# Side-chain swaps in an antibody Fv against PRTRC system protein C

Target, PRTRC system protein C from Bacteroidota: MAFQVKGAKRKFIIVKDNKKENIELKDPHPNMSHQEVINHYSSQYPELTTANIDGPNMEGDVAVYKFTTVLGTKG

Starting Fv, numbered sequentially along each chain: VH: EVQLVESGGGLVQPGGSLRLSCAASGYIFSYYLSHWVRQAPGKGLEWIGGILPIYGVIIFSPKFKGRFTISADTSKNTAYLQMNSLRAEDTAVYYCARFSSEDEDSYWGQGTLVTVSS VL: DIQMTQSPSSLSASVGDRVTITCRASSSDDKIKVHWYQQKPGKAPKLLIYSSSNLASGVPSRFSGSRSGTDFTLTISSLQPEDFATYYCQQLYKGHTFGQGTKVEIK

Computed backbone of the complex, before any changes:
Amino acid sequence: MAFQVKGAKRKFIIVKDNKKENIELKDPHPNMSHQEVINHYSSQYPELTTANIDGPNMEGDVAVYKFTTVLGTKG
Amino acid sequence: EVQLVESGGGLVQPGGSLRLSCAASGYIFSYYLSHWVRQAPGKGLEWIGGILPIYGVIIFSPKFKGRFTISADTSKNTAYLQMNSLRAEDTAVYYCARFSSEDEDSYWGQGTLVTVSS
Amino acid sequence: DIQMTQSPSSLSASVGDRVTITCRASSSDDKIKVHWYQQKPGKAPKLLIYSSSNLASGVPSRFSGSRSGTDFTLTISSLQPEDFATYYCQQLYKGHTFGQGTKVEIK
């Protein structure tokens, strides 16, 4: 295409125990709220329905949301 | 053409407040971090914080959290720095900037001088 | 946030000298990216190097950047009279923090 809008991006991460198996979720649409993104993925990752949300926090130009399970938080 | 224009600087007494504005043009304002950086006379650059309006993200250097707040009005393509309880050490040129961690985009305003003095 | 300790705070050098300026990050995270800026009095900073080692458009090739561990280095291979300025590193990973600056004076 002759144009591309460049801007900040989102990244969504499911944080697992020991963190070597963290799962990065693709941003499904820029207009979805982070809660809508959770709903979008919740059938594939049921742990999201009870996860704690840490974020958004900026890493460079990327707004990062981390979803932690009960094992990763007090919960 | 990307442009950033700071305004609102001036002379203020210690303990006073001042709001700086950063008017942006030439790009989709809400999609980019708007940063505030200051430089005291003869001193180095000091990052204050930034705002990414599309996601409601505000970040601060720990030094400035509390006395300064950052906001934006996307309908006006403008970021704001509200400075309260000003001290002489806050005397500086204040820049707004857009920079990218991934490429060479680097856009700075001309700076606006804030002088805190009796 | 990641802190950058920049050294030296100032230096004097002759035209033609090789100049090296170092910023040390407080963290060894591989995701840390560093920009290098040149600033002349009364002007906003000018980007020289982005993402640690990439030369910005229009910047002379005598400027280069590199990383080794937690050390990020700006090198000017042959100092020119127009390189009299103050140089800053900026990390862009967690926080967007600047080093303290290095004033380069031409003898």

All structures and changes in binding described here were computed predictions, and none was measured.

## Trial 1: VL H96V

VL H96V was expected to make little difference to binding. VL His96, in CDR-L3, had only grazed the target's Gly60, and the smaller valine made no lasting contact at all. There had apparently been little to lose, and the starting design remained the incumbent.

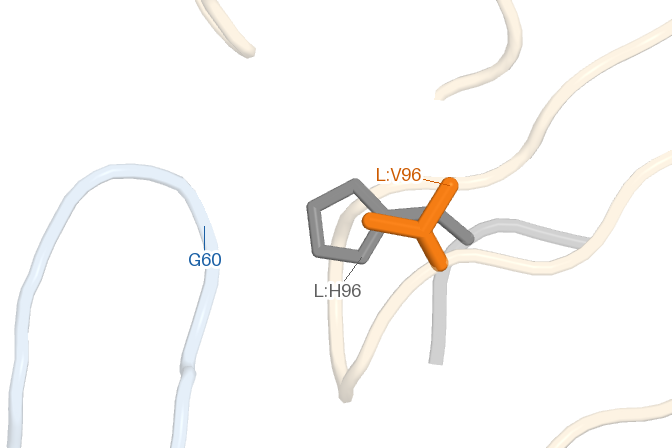
VL H96V near target Gly60, with the old side chain in gray, the new one in orange and the target in blue. Each close-up shows one of several predicted models, with close polar atoms joined by dashes; the text follows the consensus of the predictions, so the two can differ.

## Trial 2: VH I59M

VH I59M was expected to help, and it produced a new incumbent. In CDR-H2, both the old isoleucine and the new methionine rested against Met58, on a strand of the target. The unchanged partner left the gain unexplained, although a longer, more flexible hydrophobic chain may have fitted that surface more closely.

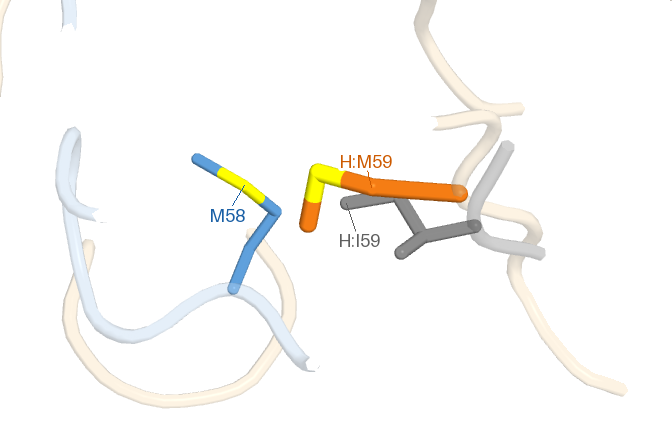
VH I59M beside target Met58.

## Trial 3: VH Y55N

A large loss of binding was expected from VH Y55N, which was discarded. VH Tyr55, in CDR-H2, had leaned on the target's Arg10, and with asparagine there the complex could not be modelled reliably. An aromatic ring offers a broad face to an arginine, which a short amide probably could not replace.

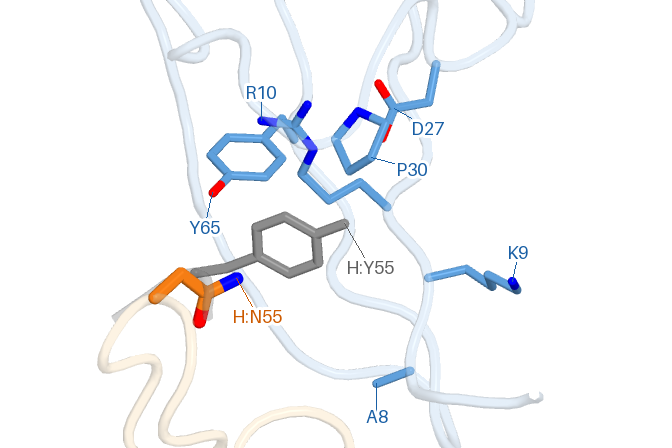
VH Y55N laid onto the earlier design's pose, with target residues including Ala8, Arg10 and Pro30.

## Trial 4: VH S101D

VH S101D was expected neither to help nor to hurt. VH Ser101, in CDR-H3, had touched target Gly60 and formed backbone-mediated hydrogen bonds with target Asp61. Aspartate preserved these and lay against Asp61, as VH Leu33 now did too, but it also brought negative charges together. Closer packing and repulsion may have cancelled out. The serine stayed.

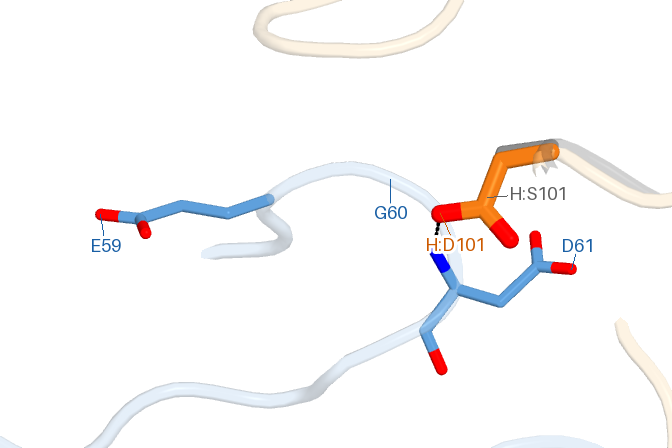
VH S101D with target Glu59, Gly60 and Asp61.

## Trial 5: VH Y55Q

VH Y55Q was expected to hurt, so the incumbent stood. Glutamine still reached the target's Arg10, as tyrosine had. Its extra length may explain why it fared less badly than asparagine, while its slim shape probably covered less surface than the ring.

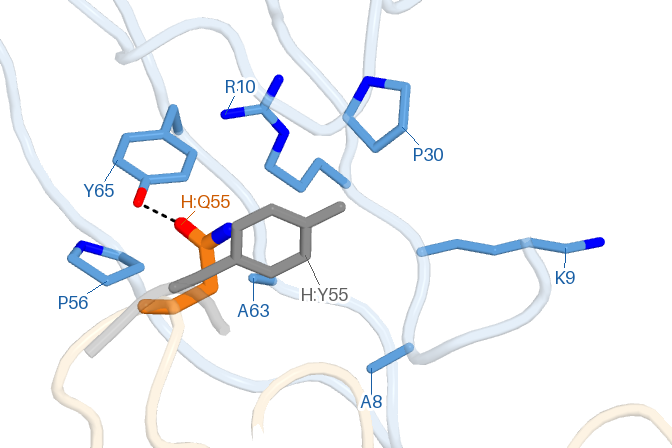
VH Y55Q among target residues including Arg10, Pro30 and Tyr65.

## Trial 6: VH S100I

With VH S100I, expected binding hardly moved. Isoleucine, having no hydroxyl, gave up the hydrogen bond from CDR-H3 to target Asp61, and neighbouring VH Ser101 lost its hold on target Gly60 and Asp61. Meanwhile, VH Glu104 met target Lys6, and VL Leu92 formed a main-chain hydrogen bond with target Gly60. The new contacts seemed to offset the lost ones, and the swap was not kept.

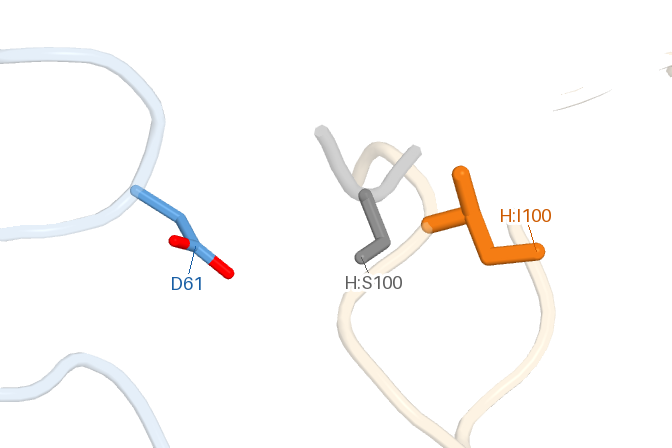
VH S100I next to target Asp61.

## Trial 7: VH Y55Q + VL K94N

Together, VH Y55Q + VL K94N were expected to hurt, and neither went forward. VH Gln55 touched target Arg10 and this time also contacted and hydrogen-bonded to target Tyr65. In CDR-L3, VL Lys94 had lain against the oppositely charged target Glu59, whereas asparagine found no stable partner. Contacts from VH Leu33 and VH Ser101 also shifted around target Asp61. Since VH Y55Q had been unfavorable alone, the loss could not be pinned on the VL swap.

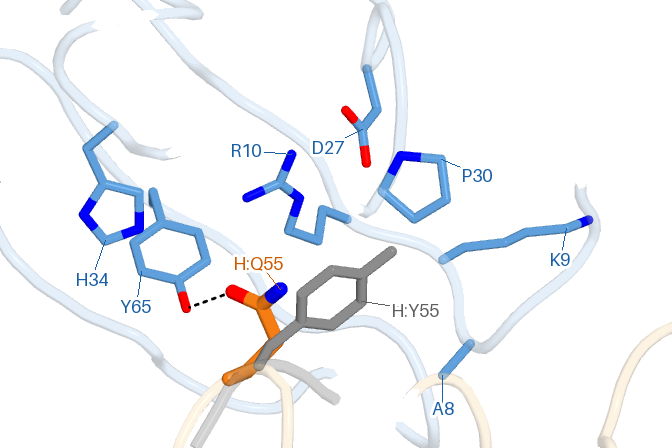
VH Y55Q in the paired variant, with target residues including Arg10, Asp27 and Tyr65.

## Trial 8: VH Y55V

VH Y55V was expected to hurt badly and was dropped. The tyrosine's contact with target Arg10 gave way to a model with no trustworthy binding arrangement. Valine is hydrophobic and asparagine polar, yet both are short and both fared very poorly, suggesting that reach mattered here.

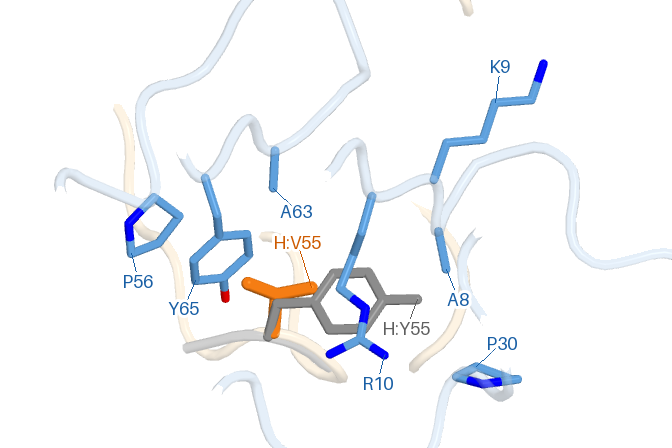
VH Y55V with target residues including Ala8, Arg10 and Tyr65.

## Trial 9: VH Y32I

No real change was expected from VH Y32I. The tyrosine in CDR-H1 had covered Lys6 and Gly7 in a target loop, which isoleucine only brushed. VH Asp105 gained a salt bridge to target Lys6, although the positive VH Arg98 also drew near that lysine, and VH Leu33 reached target Asp61. These adjustments may have made up for the missing ring, but the incumbent kept its tyrosine.

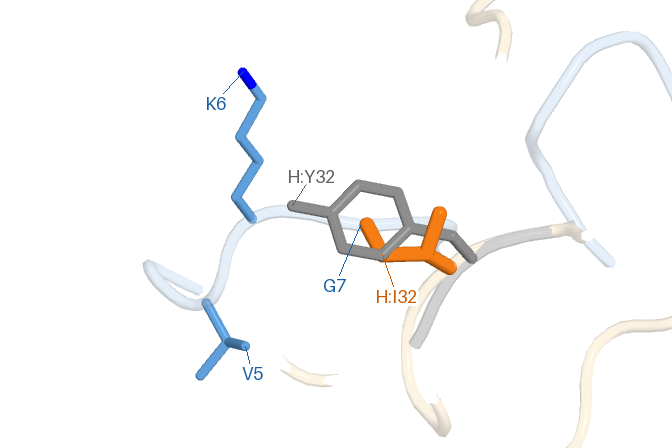
VH Y32I alongside target Val5, Lys6 and Gly7.

## Trial 10: VL L92I + VL H96F

The pair VL L92I + VL H96F was expected to help, and both swaps entered the incumbent. VL Ile92 skimmed target Gly60 just as leucine had, but VL Phe96 settled against target Gly60 and Asp61, where histidine had made only glancing contact. VH Leu33 and VH Ser101 also gained contacts with Asp61, while the similarly charged VH Glu102 moved close to it.

Glycine leaves the backbone exposed, and a flat ring can lie well against it. That would fit valine's lack of benefit at VL position 96, but neither swap in this pair was tested alone, so the credit could not be divided.

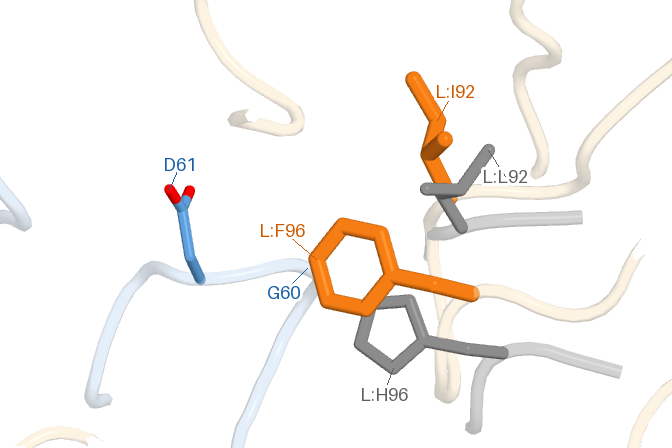
VL L92I + VL H96F with target Gly60 and Asp61.

## Trial 11: VH L52E

VH L52E was expected to hurt severely and was set aside. VH Leu52, in CDR-H2, had sat against the small, nonpolar target Ala8, and the glutamate variant yielded no dependable model of the complex. A likely reason was the cost of stripping water from a charged group to place it on a hydrophobic surface.

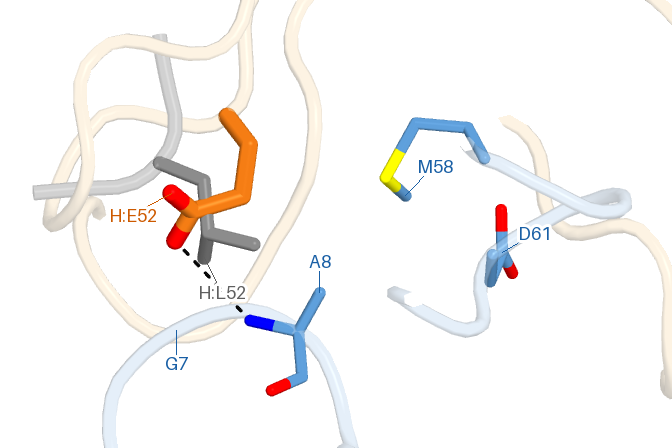
VH L52E with target Gly7, Ala8, Met58 and Asp61.

## Trial 12: VH Y55R

VH Y55R was expected to help and was carried forward in a new incumbent. Tyrosine had by then been resting on target Arg10 and Pro30. Arginine kept the contact with Arg10, reached target Ala63, hydrogen-bonded to the backbones of target Ala8 and Pro30, and formed a salt bridge with target Asp27. Nearby, VH Tyr31 gained contact with target Ala8 and a hydrogen bond to target Asn31, and VH Tyr32 bonded to the backbone of target Lys6. VH Leu52 lost touch with Ala8.

Arginine combines length with a flat, charged tip that can donate hydrogen bonds in several directions. Those bonds and the salt bridge plausibly outweighed repulsion from target Arg10.

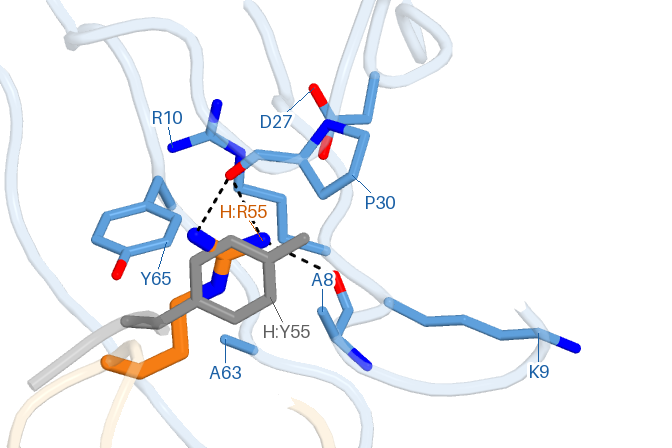
VH Y55R among target residues including Ala8, Arg10, Asp27, Pro30 and Ala63.

## Trial 13: VH F99L

VH F99L left expected binding essentially unchanged and was not adopted. At this CDR-H3 position, phenylalanine and leucine alike made only marginal contact with target Asp61, so the ring probably contributed little directly. Elsewhere, an attraction and a repulsion appeared together: VH Asp103 formed a salt bridge with target Lys9, and VH Arg98 approached target Lys6.

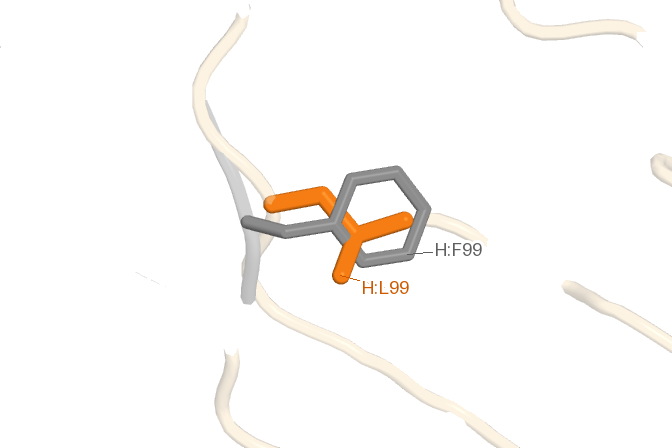
VH F99L, with no target residue near enough to be drawn.

## Trial 14: VH Y32N + VH L33D

Combining VH Y32N + VH L33D was expected to hurt greatly, and the incumbent held. VH Tyr32 had lain along target Lys6 and Gly7 and hydrogen-bonded to their backbone, while VH Leu33 had touched target Asp61. The variant could not be placed on the target with any certainty. Losing the ring had been tolerated with isoleucine in an earlier incumbent, which cast some suspicion on the new aspartate facing the acidic Asp61. Either swap, or both, could still have been responsible.

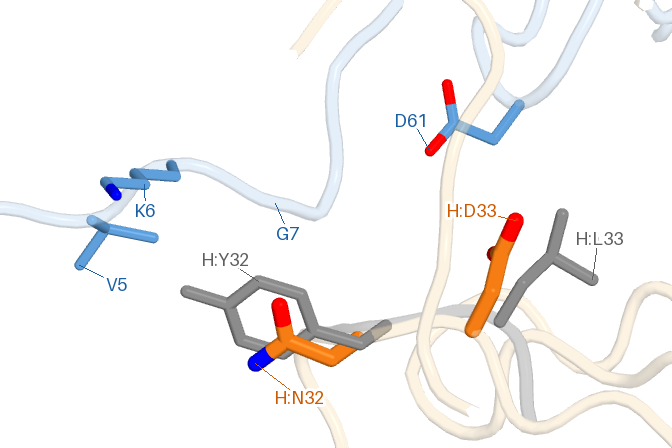
VH Y32N + VH L33D laid onto the earlier design's pose, with target Val5, Lys6, Gly7 and Asp61.

## Trial 15: VH R55D

VH R55D was expected to hurt heavily, so arginine was retained. Its salt bridge, hydrogen bonds and packing all vanished, leaving the aspartate in faint contact with target Ala8. VH Tyr31 also lost its contacts with target Val5 and the Ala8 backbone, and VH Tyr32 its bond to the backbone of target Lys6. An acid might have seemed a natural partner for target Arg10, but aspartate was probably too short, and its charge was unsuited to target Asp27.

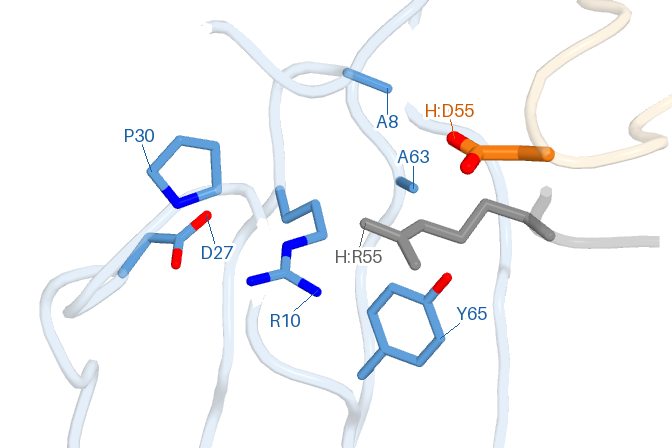
VH R55D with target residues including Ala8, Arg10, Asp27 and Pro30.

## What the target wants from a binder

The best design overall came from trial 12 and carried VH I59M + VH Y55R + VL L92I + VL H96F. It was expected to bind far better than the starting Fv, though its interface was modelled with only moderate confidence.

Final sequence: VH: EVQLVESGGGLVQPGGSLRLSCAASGYIFSYYLSHWVRQAPGKGLEWIGGILPIRGVIMFSPKFKGRFTISADTSKNTAYLQMNSLRAEDTAVYYCARFSSEDEDSYWGQGTLVTVSS VL: DIQMTQSPSSLSASVGDRVTITCRASSSDDKIKVHWYQQKPGKAPKLLIYSSSNLASGVPSRFSGSRSGTDFTLTISSLQPEDFATYYCQQIYKGFTFGQGTKVEIK

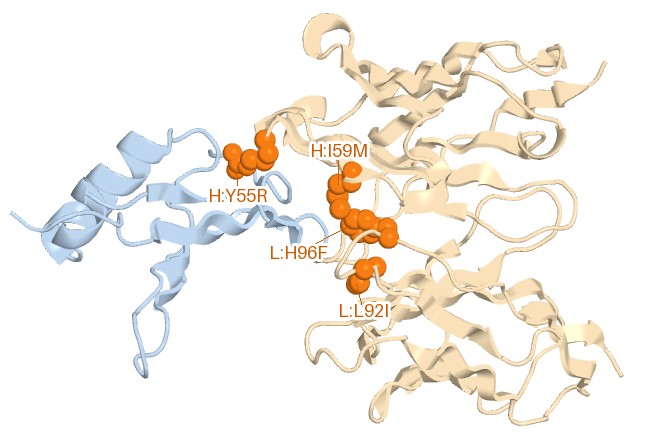
The whole final complex, with the target in pale blue, the binder in pale orange and the side chains that differ from the start as orange spheres.

The predictions favored a long side chain at VH position 55, best of all an arginine able to reach target Asp27 and the backbones of target Ala8 and Pro30. Tyrosine came next, then glutamine. Beside it, VH Tyr31 and VH Tyr32 held the target loop from Val5 to Ala8, and VH Asp105 paired with target Lys6.

The target stretch from Met58 to Asp61 supplied the other main grip. There the predictions favored methionine at VH position 59 against target Met58, and phenylalanine at VL position 96 over target Gly60 and Asp61, the latter tested only with VL Ile92. VH Ser100 and VH Ser101 hydrogen-bonded to target Asp61, though each tolerated a swap. VL Tyr93 bonded to the backbone of target Gly60, and VL Lys31 formed a salt bridge with target Glu59.

The predictions argued against short side chains at VH position 55, whether polar, hydrophobic or acidic. They also favored keeping leucine at VH positions 52 and 33 over introducing an acid, although the evidence at position 33 came only from a paired swap.